# Nanobody edits against a ChsH2 OB-fold protein

The target is a ChsH2 C-terminal OB-fold domain-containing protein from Bryobacterales, possibly a single domain of it: MRSGVVYTETVVHLAPPAFAADAPYQVAIVTLEDGSRLTARIGGERVVIGDRVIETEPAADPPQFHKTL

The starting binder is a nanobody: QVQLVESGGGSVQAGGSLRLSCAASGYISSVIRFGWFRQAPGKEREGVAALNVQGGRTYYADSVKGRFTVSLDNAKNTVYLQMNSLKPEDTALYYCAAATLFSAEAFRAEKYSYWGQGTQVTVSA

Computed backbone of the complex, before any changes:
């Protein structure tokens, strides 16, 4: 389970078929604890740059993260 | 953990209205979509209405379009199902459900991780 900080974010309005039920949704670049970056879909409430996020279980491909409490 | 508690079920004559409520609590920050499902005796559970948290997009089964409305009160973390022009075939146990993972379709029950206990709706002719 990975955690990190939102580096950038945007809203996807036109989603691939596999994610069609949940558009529009946020996608973010997340800086992980080890300093590396990945692109993730954001579930739950919206995030802003600097928010802390954690990977949603079970792990997905592409990854899904959500705002921590 | 997300807890869901439905209320508002009851008996009504055909043509009547009911409003179901679903109070959500717990780790709701991970929820991306709320759904209403129903199951009548001897039938498979079916999706009725759903609402995405990010942007409020709604989905309805064809059999309820124009009669049912799903909504979310963010301040109360409560999802509603307004049911108008009720028919005897709407008689069922209605469940509130919450999804945390993205899906191709809004009514895939296996994508909903959290479920309420259900509330009975009975519509007499």
């Amino acid at each position: 389970m990975r955690s990190g900080v939102v580096y950038t974010e945007t809203v996807v309005h036109l989603a691939p078929p596999a994610f069609a039920a949940d558009a529009p949704y946020q996608v973010a670049i997340v800086t992980l604890e080890d300093g590396s970056r990945l692109t993730a879909r954001i579930g739950g409430e919206r995030v802003v740059i600097g928010d802390r996020v954690i990977e949603t279980e079970p792990a997905a491909d592409p990854p899904q993260f959500h705002k921590t409490l | 953990q997300v807890q869901l508690v439905e209320s508002g079920g009851g008996s009504v004559q055909a043509g009547g209205s009911l409003r179901l409520s679903c109070a959500a609590s717990g780790y709701i920050s991970s929820v991306i979509r709320f759904g209403w499902f129903r199951q009548a005796p001897g039938k498979e559970r079916e999706g009725v209405a759903a609402l995405n948290v990010q942007g409020g997009r709604t989905y309805y089964a064809d059999s309820v379009k124009g009669r049912f409305t799903v909504s979310l009160d963010n301040a109360k973390n409560t999802v509603y199902l307004q049911m108008n022009s009720l028919k005897p075939e709407d008689t069922a146990l209605y469940y509130c459900a919450a999804a945390t993972l993205f899906s191709a379709e809004a009514f895939r029950a296996e994508k909903y991780s959290y479920w309420g206990q259900g509330t009975q709706v009975t519509v007499s002719a």

The site spans the target's Ala18–Pro24 loop, strand residues Tyr25, Gln26, Arg41 and Ile42, the Gly43–Arg46 loop, and a region toward the C terminus that includes Pro58, Gln64 and His66. Numbering is sequential along each chain, not by an antibody scheme. All structures and binding effects here are computed, and only experiments could confirm them. Each mutant is made from, and compared with, the best so far, called the working design.

## Q54W

Q54W reduces predicted binding. In CDR2, Gln54 lies against target Tyr25 and Arg46 and hydrogen-bonds to the backbone of Gln26, Ile42 and Gly44. The mutant has no reliable placement, perhaps because tryptophan is too bulky here.

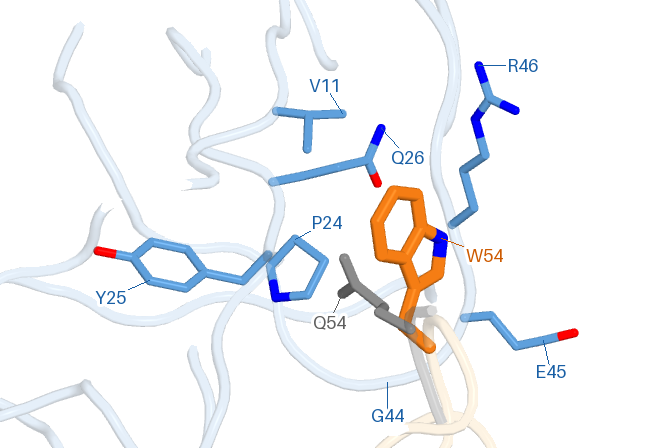
Q54W near target Tyr25, Gln26 and Arg46, with the old side chain gray, the new one orange and target residues blue. These views use one predicted model apiece and draw its polar contacts as dashes; the text counts only contacts that most of the models share.

## Y27R + T100L

With Y27R + T100L, predicted binding is essentially unchanged. CDR1 loses Tyr27's packing and hydrogen bond with target His66, and binder Gln54 loses its packing on Tyr25. In CDR3, Leu100 keeps the bond to target Gln64, which uses the binder's backbone. The mutant is not retained.

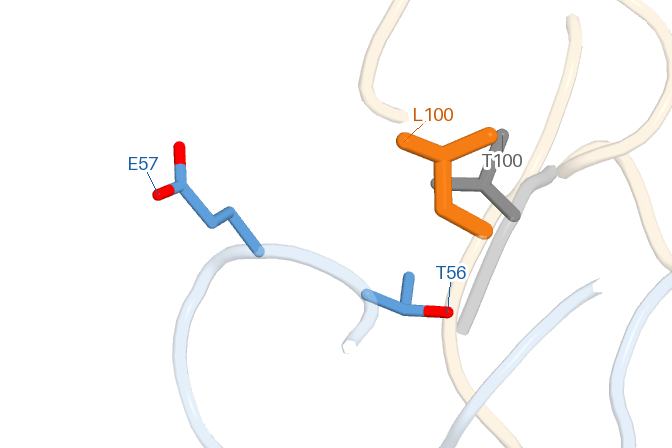
T100L near target Thr56 and Glu57.

## R33Y + T100S

R33Y + T100S is predicted to destabilize the complex greatly, leaving its arrangement uncertain. Neutral tyrosine cannot replace the salt bridge from CDR1's Arg33 to target Asp22. That is a plausible cause, although Ser100 may contribute.

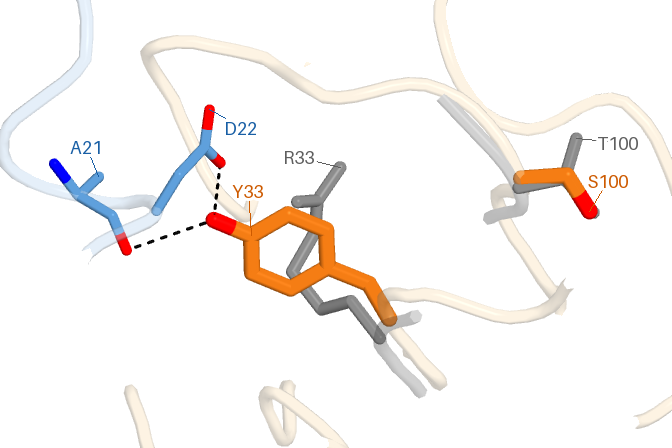
R33Y + T100S near target Ala21 and Asp22.

## I32Y + L101P

Computed binding goes down sharply with I32Y + L101P, and no dependable structure emerges. Ile32 in CDR1 rests on target Asp22 and Gly43, and Leu101 in CDR3 on Pro58. Tyrosine may crowd the interface, or proline may distort the loop.

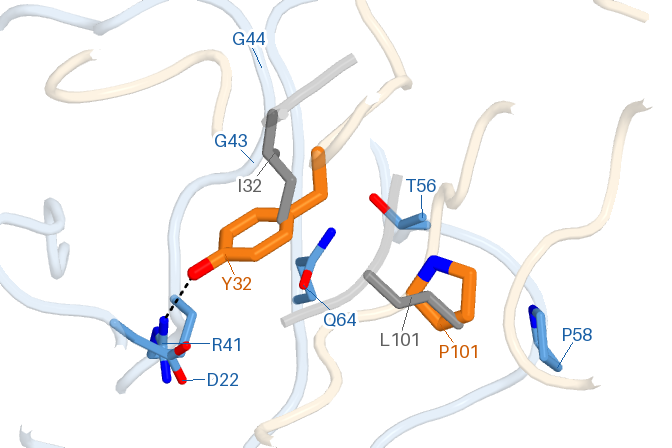
I32Y + L101P near target Asp22, Gly43 and Pro58.

## T100R + L101I

Predicted binding is improved by T100R + L101I, which becomes the working design. Arg100 keeps the backbone bond to target Gln64 and reaches Glu57's backbone with a new hydrogen bond. Ile101 only grazes Pro58, where leucine packed. The added bond may explain the gain, but neither edit is tested alone.

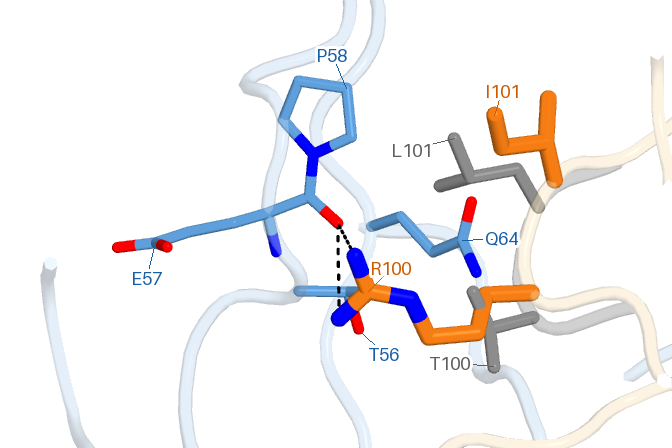
T100R + L101I near target Glu57, Pro58 and Gln64.

## G55S + S103Y

By the model, G55S + S103Y is far less likely to bind. Gly55 in CDR2 only skims target Arg46, while the backbone of Ser103 in CDR3 hydrogen-bonds to Ala20, Ala21 and Asp22. The mutant cannot be placed reliably; tyrosine may obstruct that close approach, or CDR2 may need glycine's flexibility.

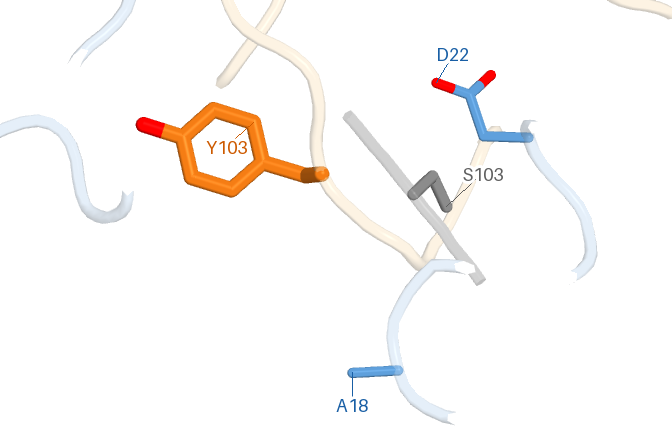
S103Y near target Ala18 and Asp22.

## I32L

I32L strongly reduces predicted binding. Isoleucine's packing on target Asp22 and Gly43 gives way to an unresolved interface. Leucine is equally large and similarly hydrophobic, so the position of the branch probably matters.

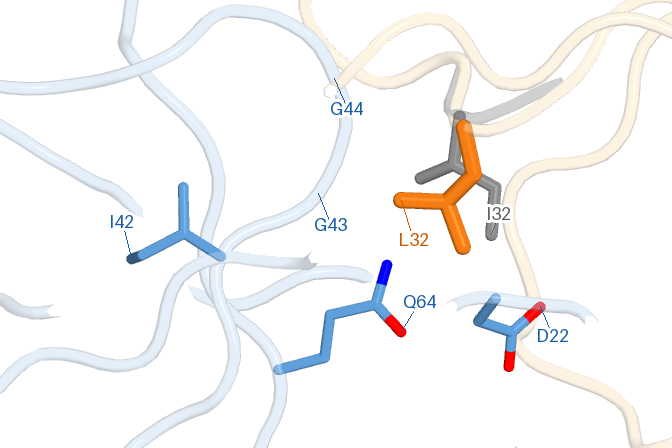
I32L near target Asp22 and Gly43.

## S29Y

S29Y is predicted to stabilize the complex greatly and joins the working design. In CDR1, Ser29 hydrogen-bonds to target Lys67's backbone and touches Leu69. Tyrosine gives up that bond but lies against Thr68 and Leu69, suggesting that covering the target's C-terminal end is worth more.

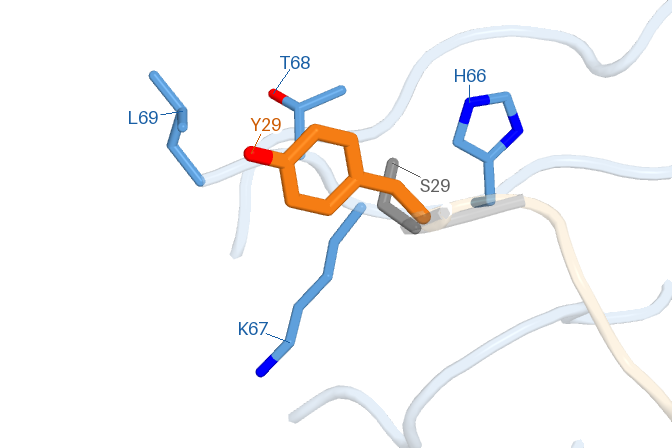
S29Y near target Lys67, Thr68 and Leu69.

## R57K + E105Y

Computed binding goes down with R57K + E105Y. Arg57 in CDR2 hydrogen-bonds to the backbone of target Ala20 and Ala23, whereas the shorter lysine merely brushes Ala23. Position 105 in CDR3 stays marginal to Ala21. The lost bonds suggest a cause without excluding Tyr105.

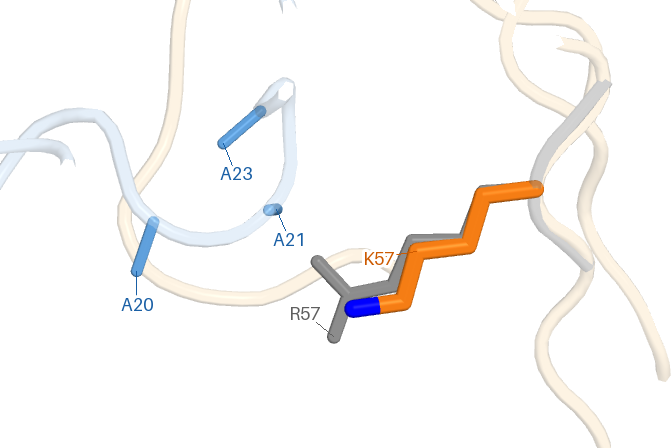
R57K near target Ala20, Ala21 and Ala23.

## E105D

E105D reduces predicted binding. Both glutamate and the shorter aspartate make only glancing contact with target Ala21, so the contacts do not explain the result.

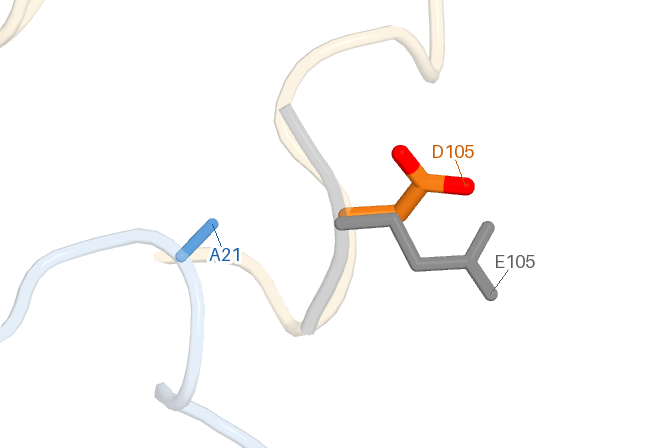
E105D near target Ala21.

## Q54S + R100F

Q54S + R100F is predicted to destabilize the complex severely, with no trustworthy geometry. Serine is probably too short for Gln54's packing and hydrogen bonds around target Tyr25 and Arg46. Phenylalanine cannot make Arg100's side-chain bond to Glu57, so either edit could be responsible.

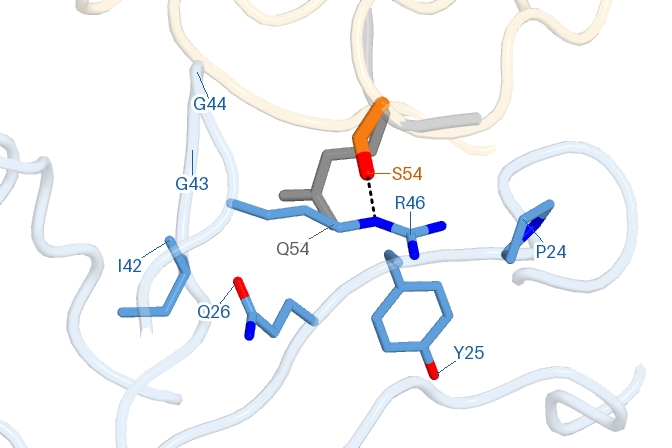
Q54S near target Tyr25, Gln26 and Arg46.

## V53G

V53G makes binding far less likely, by the model, and the interface becomes uncertain. Val53 in CDR2 sits against target Gly44. Removing its side chain eliminates that packing and may loosen the loop.

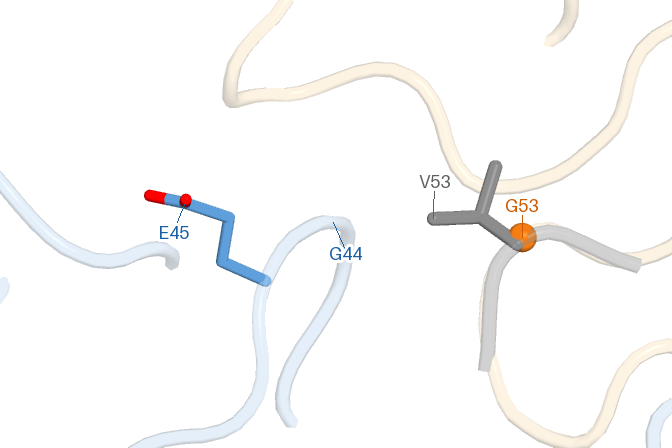
V53G near target Gly44 and Glu45.

## I32L + S103K

Predicted binding is much reduced by I32L + S103K, and the binder finds no settled position. The edits affect Ile32's packing on target Gly43 and Ser103's approach to Ala20–Asp22. Since I32L alone is already damaging, lysine's effect remains unknown.

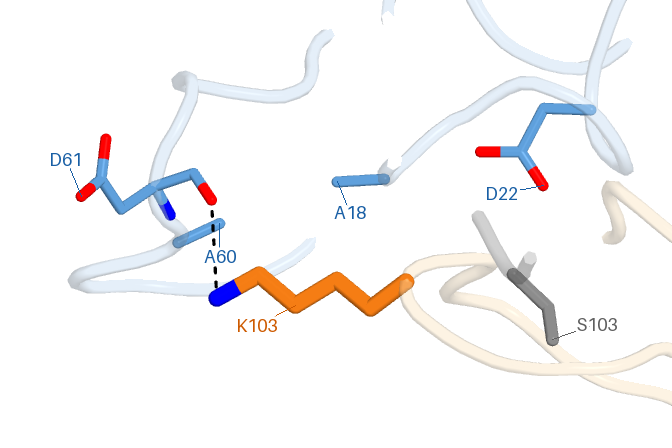
S103K near target Ala18 and Asp22.

## V53L + Y59W

With V53L + Y59W, computed binding goes down steeply. Leu53 fails to keep valine's contact with target Gly44. Trp59, also in CDR2, still packs against Ala21 but loses tyrosine's hydrogen bond to its backbone. Binder Tyr29 also leaves Thr68. Alongside V53G, this suggests a preference for valine's shape, though Trp59 may share the blame.

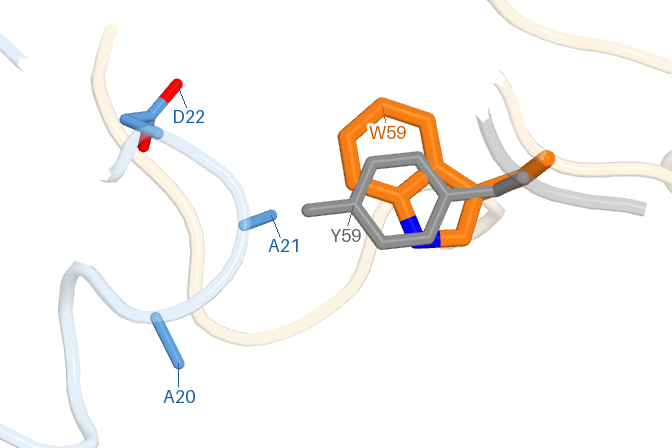
Y59W near target Ala20, Ala21 and Asp22.

## Q54F + Y59Q

Q54F + Y59Q improves predicted binding and is carried forward. Phe54 trades glutamine's hydrogen bonds for broader packing across target Val11, Pro24, Tyr25, Gln26 and Arg46. Its ring may fit where tryptophan's larger one does not. Gln59 gives up tyrosine's packing but keeps the bond to Ala21's backbone.

Elsewhere, binder Arg57 and Ala104 gain bonds to that backbone, Phe102 gains contact with target Gly43, and Tyr29 loses Thr68. The improvement belongs to the pair.

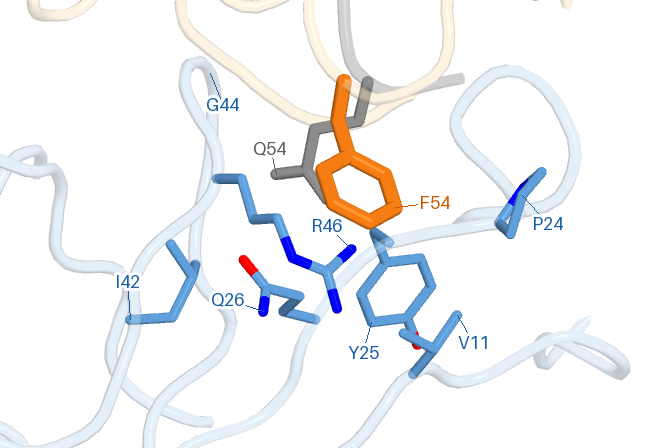
Q54F near target Val11, Pro24, Tyr25, Gln26 and Arg46.

## Y29E + R57Y

Y29E + R57Y is predicted to destabilize the complex. Glu29 abandons target Leu69 for packing and a backbone-mediated bond with His66. Tyr57 rests on Pro24 but loses arginine's bonds to the backbone of Ala20, Ala21 and Ala23. The new contacts apparently do not compensate.

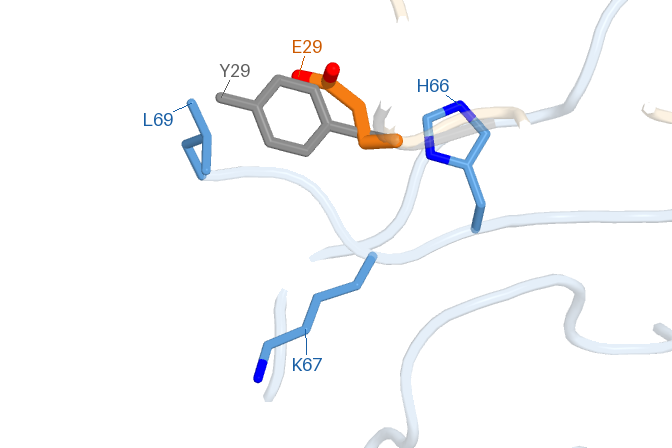
Y29E near target His66, Lys67 and Leu69.

## F54D + F102D

F54D + F102D is far less likely to bind, by the model, which offers no convincing complex. Besides Phe54's broad packing, it removes CDR3's Phe102 ring from among target Phe19, Asp22, Tyr25, Arg41, Gly43 and Gln64. Small, charged aspartates probably fill these spaces poorly and are costly to bury.

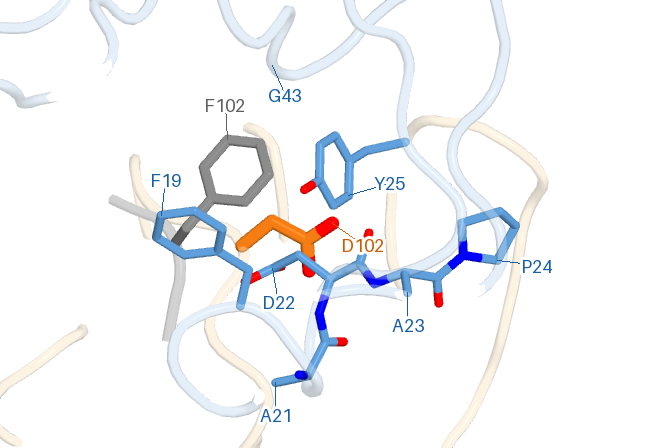
F102D near target Phe19, Asp22 and Tyr25, with the mutant laid onto the working design's pose.

## R100Y + E105G

Computed binding goes down with R100Y + E105G. Tyr100 keeps the backbone bond to target Gln64 and adds packing on Thr56, while Gly105 remains peripheral to Ala21. Binder Ser103 loses its backbone bond to Ala20, which may contribute, but the edits' effects cannot be separated.

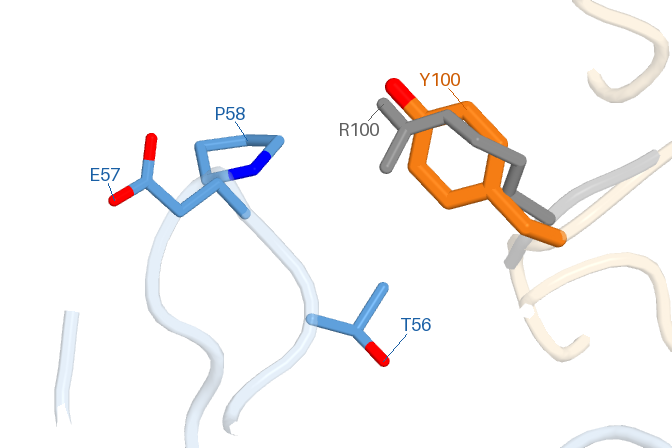
R100Y near target Thr56, Glu57 and Pro58.

## What the target wants from a binder

The best design carries S29Y + Q54F + Y59Q + T100R + L101I. Its predicted binding is greatly improved over the start, and its interface is modelled with confidence.

Its sequence is: QVQLVESGGGSVQAGGSLRLSCAASGYIYSVIRFGWFRQAPGKEREGVAALNVFGGRTQYADSVKGRFTVSLDNAKNTVYLQMNSLKPEDTALYYCAAARIFSAEAFRAEKYSYWGQGTQVTVSA

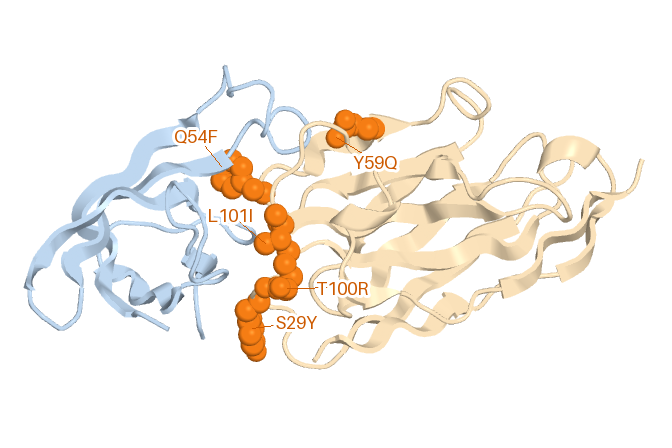
The final complex, with the target pale blue, the binder pale orange and side chains differing from the start as orange spheres.

The predictions favor aromatic packing: binder Tyr29 on target Leu69, Phe54 across Val11, Pro24–Gln26 and Arg46, and Phe102 among Phe19, Tyr25 and Arg41. Only Tyr29's benefit is shown in isolation. Compact, β-branched Ile32 and Val53 appear suited to the target's Gly43 and Gly44.

They also favor a polar grip on the target's Ala18–Ala23 loop. Binder Arg33 pairs with Asp22, while Asn52, Arg57, Gln59 and the backbone of Ser103 and Ala104 hydrogen-bond to the loop's main chain. Arg100 is favored together with Ile101, although only its backbone bond to target Gln64 persists. Binder Tyr27 contacts His66 but seems replaceable.

The single edits to avoid are leucine at 32, glycine at 53, tryptophan at 54 and aspartate at 105. Paired edits also argue, less conclusively, against replacing Arg33 or Arg57, enlarging Ser103, or putting acids at the aromatic positions.